# Tuning a nanobody interface

The target is a dinitrogenase iron-molybdenum cofactor biosynthesis domain-containing protein from Desulfosporosinus.

Target sequence: MAKKIAIPTNGEVLDAHFGRAAAFTVFEIEGQTARLVEVLSTVGLQHQHEGLANMFKNKGVEVLVCGGIGGGMINGLNAVGLQVVSGASGRVADVAQAYAEGKVVSTGSVCQHDHGHDHGHDHGHSCH

Starting nanobody, numbered sequentially along the chain: QVQLQESGGGLVQPGGSLRLSCAASGRISILSLMGWFRQAPGKGREFVASILWLDGRTDYTDSVKGRFTISRDNAKNTMYLQMNNLKPEDTATYYCARPDYYSGSLRDSDFAHWGQGTQVTVSS

Predicted structure:
Amino acid sequence: MAKKIAIPTNGEVLDAHFGRAAAFTVFEIEGQTARLVEVLSTVGLQHQHEGLANMFKNKGVEVLVCGGIGGGMINGLNAVGLQVVSGASGRVADVAQAYAEGKVVSTGSVCQHDHGHDHGHDHGHSCH
Amino acid sequence: QVQLQESGGGLVQPGGSLRLSCAASGRISILSLMGWFRQAPGKGREFVASILWLDGRTDYTDSVKGRFTISRDNAKNTMYLQMNNLKPEDTATYYCARPDYYSGSLRDSDFAHWGQGTQVTVSS
Repeated sequence: MAKKIAIPTNGEVLDAHFGRAAAFTVFEIEGQTARLVEVLSTVGLQHQHEGLANMFKNKGVEVLVCGGIGGGMINGLNAVGLQVVSGASGRVADVAQAYAEGKVVSTGSVCQHDHGHDHGHDHGHSCH
Repeated sequence: QVQLQESGGGLVQPGGSLRLSCAASGRISILSLMGWFRQAPGKGREFVASILWLDGRTDYTDSVKGRFTISRDNAKNTMYLQMNNLKPEDTATYYCARPDYYSGSLRDSDFAHWGQGTQVTVSS
């Protein structure tokens, strides 16, 4: 089954303001190619984070690719089974394609633990 | 707000051809779906063809497959419908349209923005 990702959208570009985005663009990742599936209106869902999470689950979205997002929000989305990739910018089609090619890296991501370890006081960083 | 304007309709004999244009007043988003619908007298509007702006994927109603071709020119913000081997049952007002958001649906109720229409009449 192909993976689905969502990108907060303003016009054709990633909306840096995830919580206020009026739309999300859904892409299906097939191998190294991103295919546009739909653009979801989120008018009326701004500031309703549970409503957004439910919509993504109903659409089979597994990953949110966004710009800035707070750690508390990441934890909340992870708790409902959404993976978050932050620090992206640019046109949503380009972001989606870069994600499909494995080129999107979370900016400022701090892995919470690294237990490839180690060793007493080690402050490893790991992504999970 | 982008406005849509159709042109290219007319009177043609059965077997003839016409090319419709739908010009947008501004840039069409690559995330847009654009479509053609038609309405014969006394009938509802029916889907004819659509094109997804990003990658050019198309869809057609069965009765026009092999006869009609939808296309786009991104630089001119224009969609086209090439209609070949026209039949009397193709007589209708043809509308171009787009939804506010591409939802994967091709029903006329999901399209929010419509042109004024152009008449196509196929008669002997």

All structures and binding changes here come from a model's assessment of each variant's interface, so they are computed rather than measured.

## The CDR loops along the target's strands

Round 1. In the binder's CDR3, Y101 rests against target strand residues A23 and V39. What does Y101→R do?

Result: Predicted affinity is much lower, and the starting design remains the current lead. The model cannot place the variant reliably. These small nonpolar target residues probably suit an aromatic ring better than a flexible, charged chain.

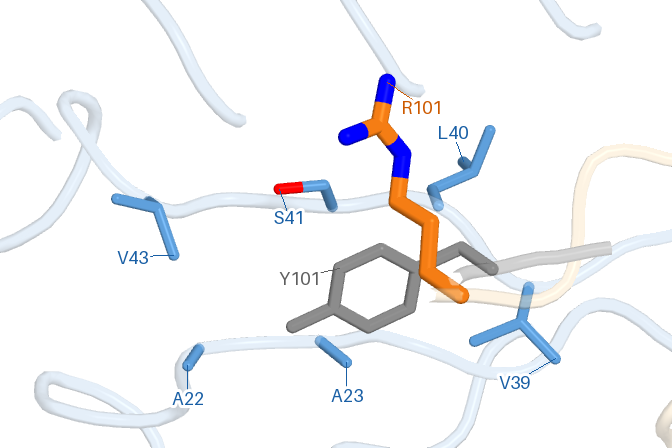
Y101→R overlaid on the earlier pose near target A23 and V39, with the old side chain gray, the new one orange and target residues blue. Only one of the repeated predictions is pictured each time, with dashes for its possible hydrogen bonds; a bond that most other predictions lack is treated as absent in the text.

Round 2. The binder's S29 in CDR1 grazes target E12, while its S103 in CDR3 grazes target E38. How do S29→T and S103→I fare together?

Result: The pair ranks far lower, with no dependable binding pose. Extra bulk beside either glutamate may be hard to accommodate, but the effects of the two mutations cannot be separated.

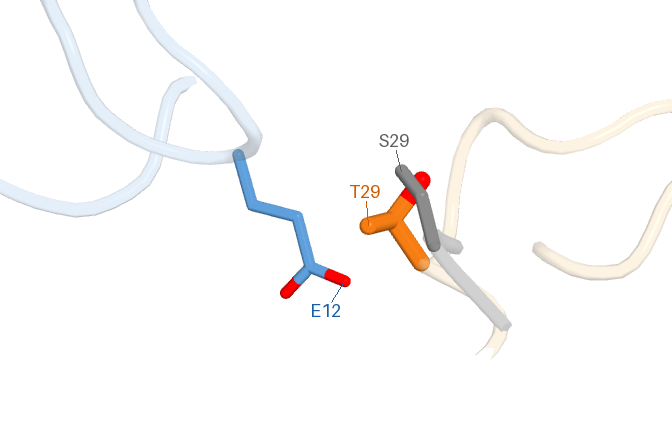
S29→T overlaid on the earlier pose, beside target E12.

Round 3. Binder R27 in CDR1 forms a salt bridge with target E12 and lies near the like-charged target R91, while binder Y101 meets target A23 and V39. What follows from R27→K with Y101→L?

Result: The combination is computed to be strongly unfavorable, and its placement is uncertain. Lysine keeps the charge with less reach, and leucine is nonpolar without a flat ring. Either difference could matter.

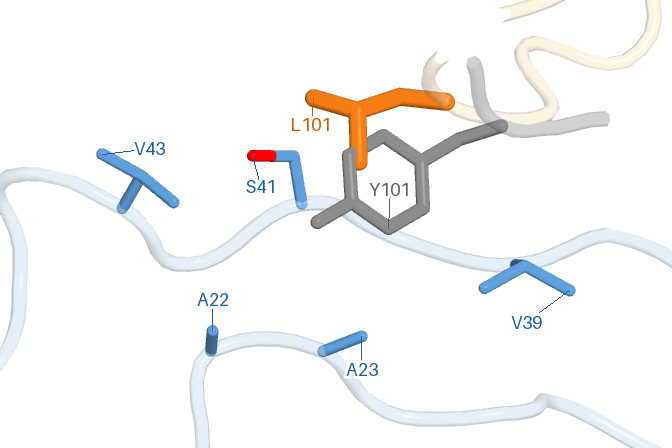
Y101→L overlaid on the earlier pose, near target A22, A23 and V39.

Round 4. Y102 in the binder's CDR3 lies against target L36 and V37, and its backbone hydrogen-bonds to that of target V39. What happens when Y102→F removes its hydroxyl?

Result: The mutation is predicted to be very harmful, and no convincing complex emerges. The contacts do not explain this, since phenylalanine could in principle keep both the ring packing and the backbone bond.

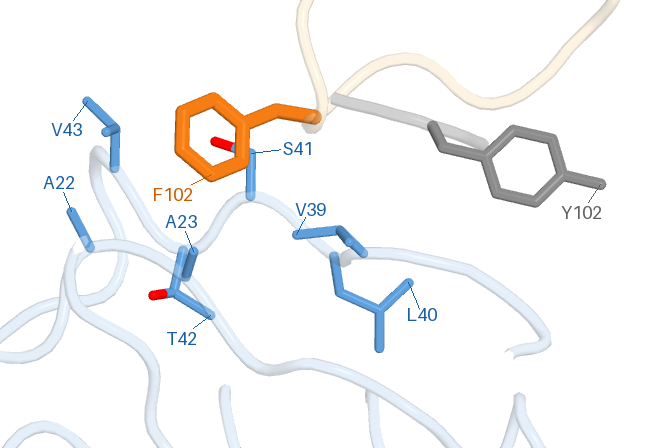
Y102→F overlaid on the earlier pose, with target A23, V39, L40 and S41.

Round 5. The binder's L31 in CDR1 nestles against target V39 and V92. How does L31→Y compare?

Result: It ranks far lower, and the model finds no clear way to dock it. A longer, rigid side chain with a polar tip may fit poorly where leucine meets the valines.

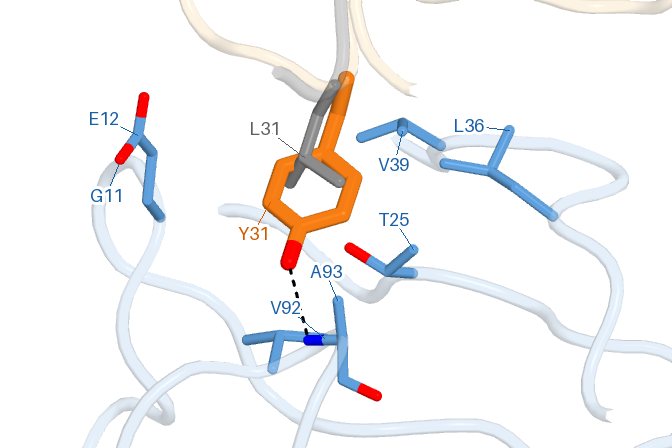
L31→Y among target residues including E12, L36, V39 and V92.

Round 6. In CDR2, binder L54 touches target L36 and A93. Binder R57 leans on target R35 despite their shared positive charge, and hydrogen-bonds to the backbone of target L36. What is the effect of L54→I with R57→Y?

Result: Predicted affinity falls sharply, leaving no trustworthy pose. Losing arginine's hydrogen bond might outweigh any relief from repulsion, or isoleucine's branching might disturb the packing. Neither mutation can be singled out.

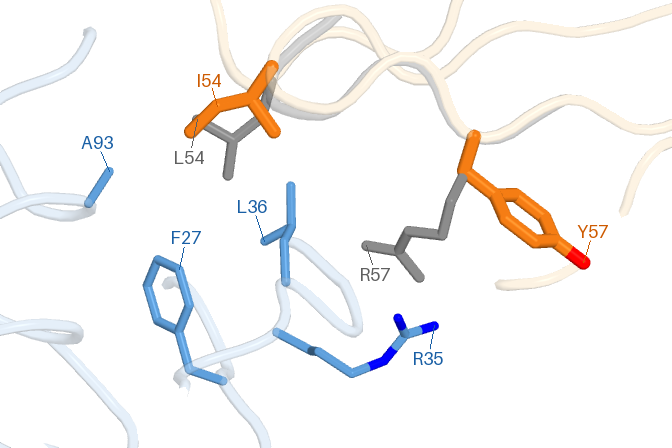
L54→I and R57→Y overlaid on the earlier pose, with target F27, R35, L36 and A93.

Round 7. Binder Y102 covers target L36 and V37 and pairs with the backbone of V39, next to the acidic E38. What does a positive charge do here, through Y102→K?

Result: Lysine is computed to be highly unfavorable, and its contacts cannot be assigned. Taken with the phenylalanine result, this suggests that the position depends on tyrosine's particular combination of ring and hydroxyl.

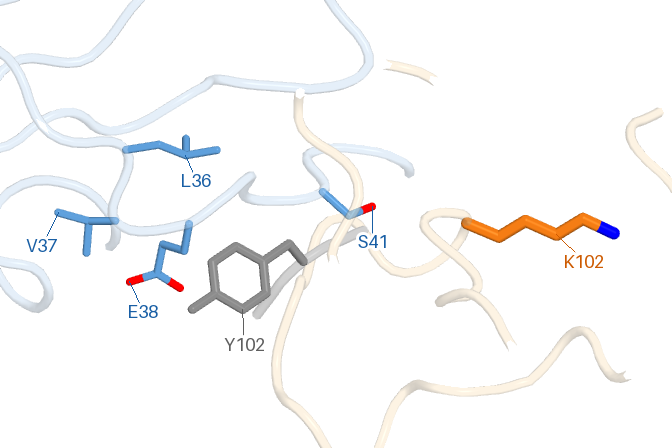
Y102→K overlaid on the earlier pose, near target L36, V37 and E38.

Round 8. Binder L31 and Y101 both touch target V39, with the former also reaching target V92 and the latter target A23. What if they trade side chains, through L31→Y and Y101→L?

Result: The swap ranks far below the current lead and has no reliable pose. L31→Y is already predicted to be very harmful alone, and a smaller side chain at 101 apparently does not compensate.

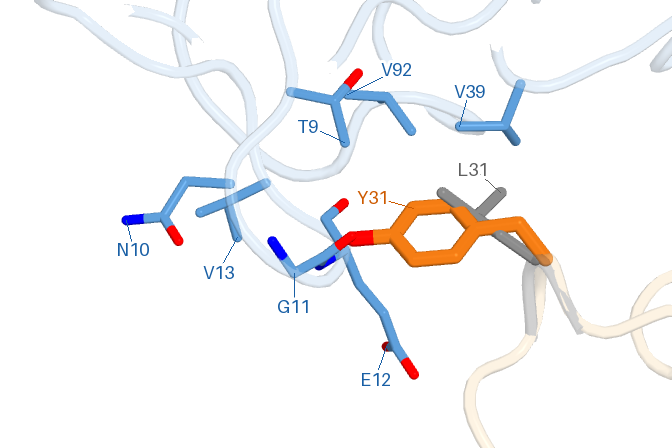
L31→Y overlaid on the earlier pose, with target T9, G11, E12, V39 and V92.

Round 9. Binder L31 presents a nonpolar surface to target V39 and V92. How does the small, polar replacement L31→S perform?

Result: Predicted affinity is far lower, and the binder's position is unresolved. Serine probably gives up nonpolar packing. Since tyrosine also fares badly, leucine's intermediate size and oily character seem to suit this spot.

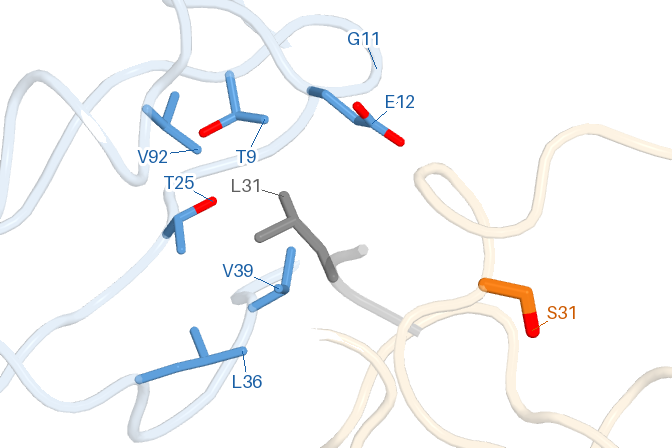
L31→S overlaid on the earlier pose, near target T25, L36, V39 and V92.

## CDR3 at the edge of the interface

Round 10. Binder S103 makes only glancing contact with target E38. What comes of adding a ring with S103→F?

Result: The mutation is predicted to be strongly harmful, with no credible docking arrangement. A large hydrophobic ring may crowd this edge, and it offers little to a charged glutamate.

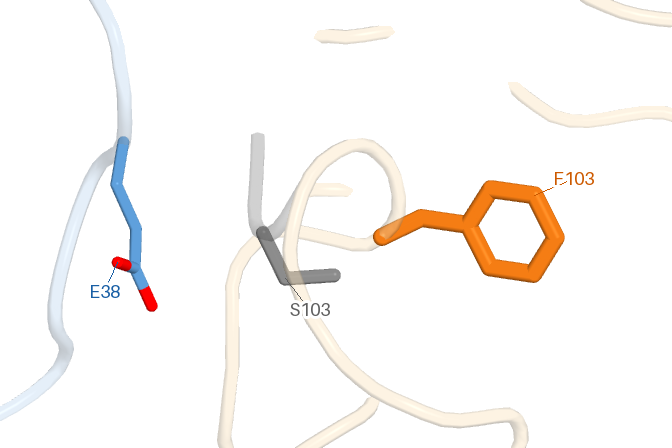
S103→F beside target E38.

Round 11. Further along CDR3, binder L106 has no consistent contact with the target. Does L106→N make a difference?

Result: It is predicted to be helpful, and this variant becomes the current lead. N106 has no stable target contact either, so the contacts do not explain the gain. An indirect effect on the loop's shape is one possibility.

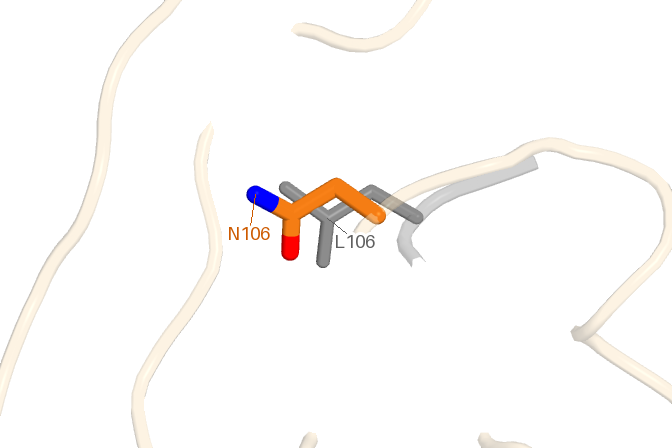
L106→N, with no target residue close enough to be drawn.

Round 12. With N106 carried forward, binder S103 still just brushes target E38. What does S103→Y, which keeps a hydroxyl but mounts it on a ring, do?

Result: The variant ranks much lower and cannot be positioned with confidence. Phenylalanine and tyrosine share this outcome, which points to bulk as the likely problem.

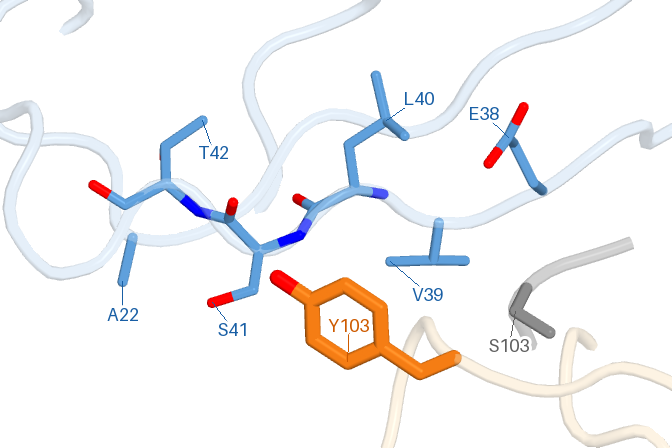
S103→Y overlaid on the earlier pose, with target E38, V39, L40 and S41.

## CDR2 and the surface around target L36

Round 13. The binder's L52 makes a nonpolar contact with target L36. How does L52→R fare?

Result: Arginine is computed to be very unfavorable, and the model settles on no clear pose. It probably spoils the leucine-to-leucine packing, and may add positive charge where target R35 and binder R57 already lie close together.

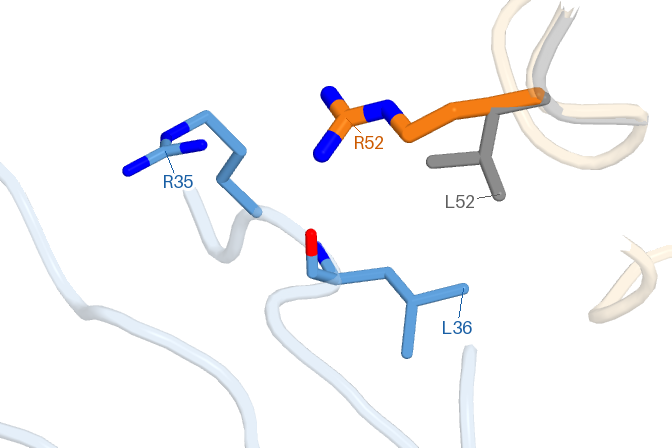
L52→R overlaid on the earlier pose, near target R35 and L36.

Round 14. Binder L54 sits against target L36 on a strand and target A93 in a helix. What happens with L54→Y?

Result: Predicted affinity is much higher, and Y54 joins N106 in the current lead. The tyrosine keeps leucine's partners, extends to target F27, A34 and R35, and hydrogen-bonds to the backbone of A34. Elsewhere, binder I30 loses its backbone hydrogen bond to target E12, and binder L31 loses contact with target V92. The broader packing and new polar anchor appear to outweigh those losses.

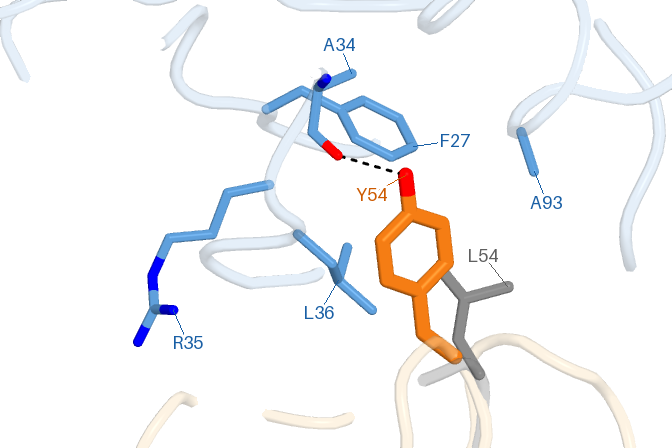
L54→Y with target F27, A34, R35, L36 and A93.

## Along the target strand from A34 to V39

Round 15. Binder L33 in CDR1 has no lasting target contact, and binder S103 lightly touches target E38. What do L33→A and S103→T do together?

Result: The pair ranks higher, and both mutations enter the current lead. A33 has no lasting target contact either, and T103 skims target E38 and V39. Binder S29 gains a hydrogen bond to target E12, while binder Y101 now meets target T9 and hydrogen-bonds to the backbone of target G11. Binder Y54 loses contact with target A93. The loops may be settling differently, though neither mutation can be credited alone.

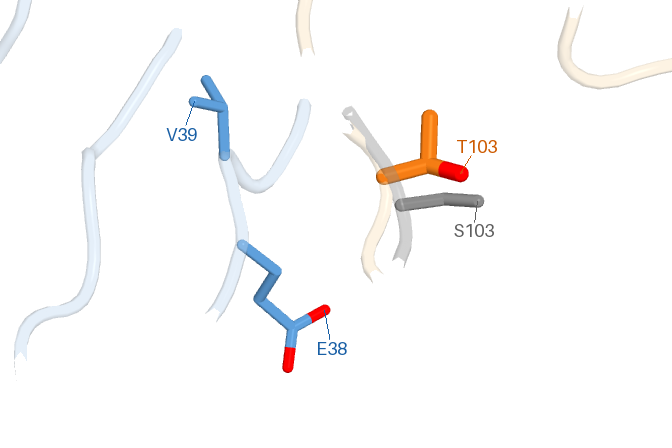
S103→T beside target E38 and V39.

Round 16. Binder Y54 now lies against target F27, R35 and L36 and hydrogen-bonds to the backbone of target A34. What is the effect of Y54→A?

Result: Predicted affinity is lower, so the current lead keeps Y54. Alanine makes no sustained contact with the target, which supports the idea that tyrosine contributes by reaching across this patch.

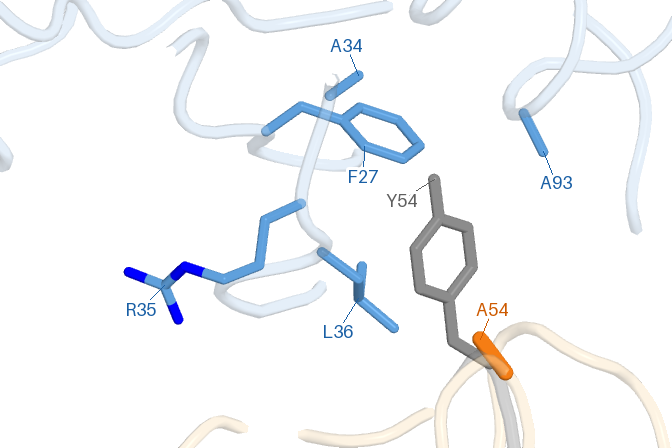
Y54→A with target F27, A34, R35, L36 and A93.

Round 17. Binder T103 is in faint contact with target E38 and V39. What does T103→V, exchanging its hydroxyl for a methyl group, do?

Result: The mutation is predicted to be harmless, ranking about the same, and the current lead retains T103. Valine grazes the same residues, suggesting that the hydroxyl is dispensable here.

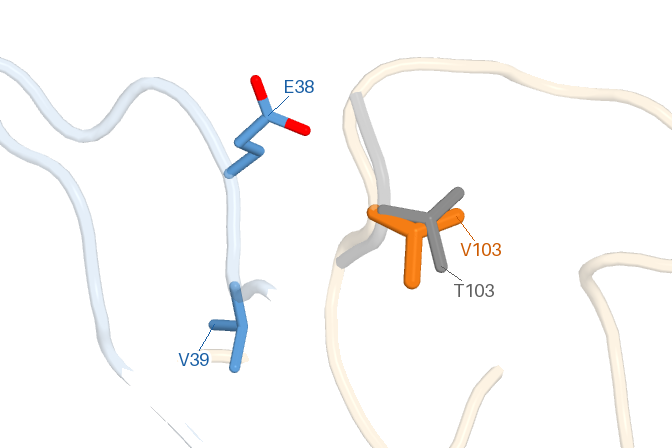
T103→V beside target E38 and V39.

## The whole interface

The best design is the one from round 15, carrying L33→A, L54→Y, S103→T and L106→N. It ranks far higher than the starting nanobody, and its interface is predicted with confidence.

Final sequence: QVQLQESGGGLVQPGGSLRLSCAASGRISILSAMGWFRQAPGKGREFVASILWYDGRTDYTDSVKGRFTISRDNAKNTMYLQMNNLKPEDTATYYCARPDYYTGSNRDSDFAHWGQGTQVTVSS

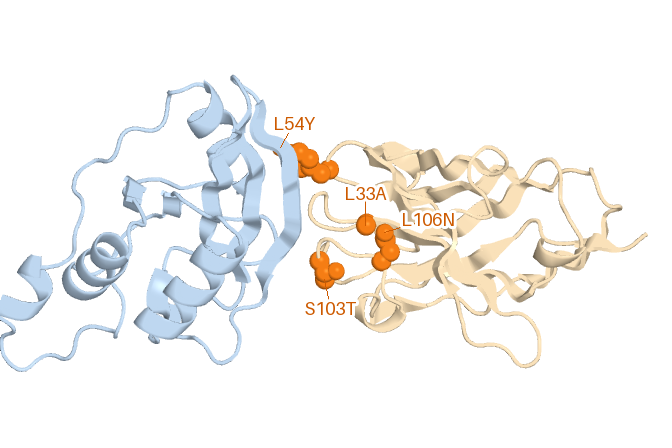
The final complex, with the target pale blue, the binder pale orange and the side chains that differ from the start as orange spheres.

The predictions favor a binder that covers the target strand from A34 to V39 with nonpolar and aromatic side chains while hydrogen-bonding to its backbone. The clearest gain comes from tyrosine at binder position 54, which reaches target F27 and the backbone of A34. Binder leucines 31 and 52 both end up against target L36, and binder R57 bonds to that residue's backbone.

In CDR3, the predictions favor tyrosines at 101 and 102. Y101 contacts target T9, G11 and V39, while Y102 rests on target V37 and pairs with the backbone of V39. In CDR1, R27 and S29 give target E12 a salt bridge and a hydrogen bond, although these two positions, like 57, are never varied alone. Binder position 103 suits a compact threonine or valine, and asparagine is preferred to leucine at 106, away from direct contact.

The changes the predictions disfavor in the binder are positive charges in place of L52, Y101 or Y102, aromatic rings at 103, tyrosine or serine at 31, alanine at 54, and even the removal of the hydroxyl from Y102.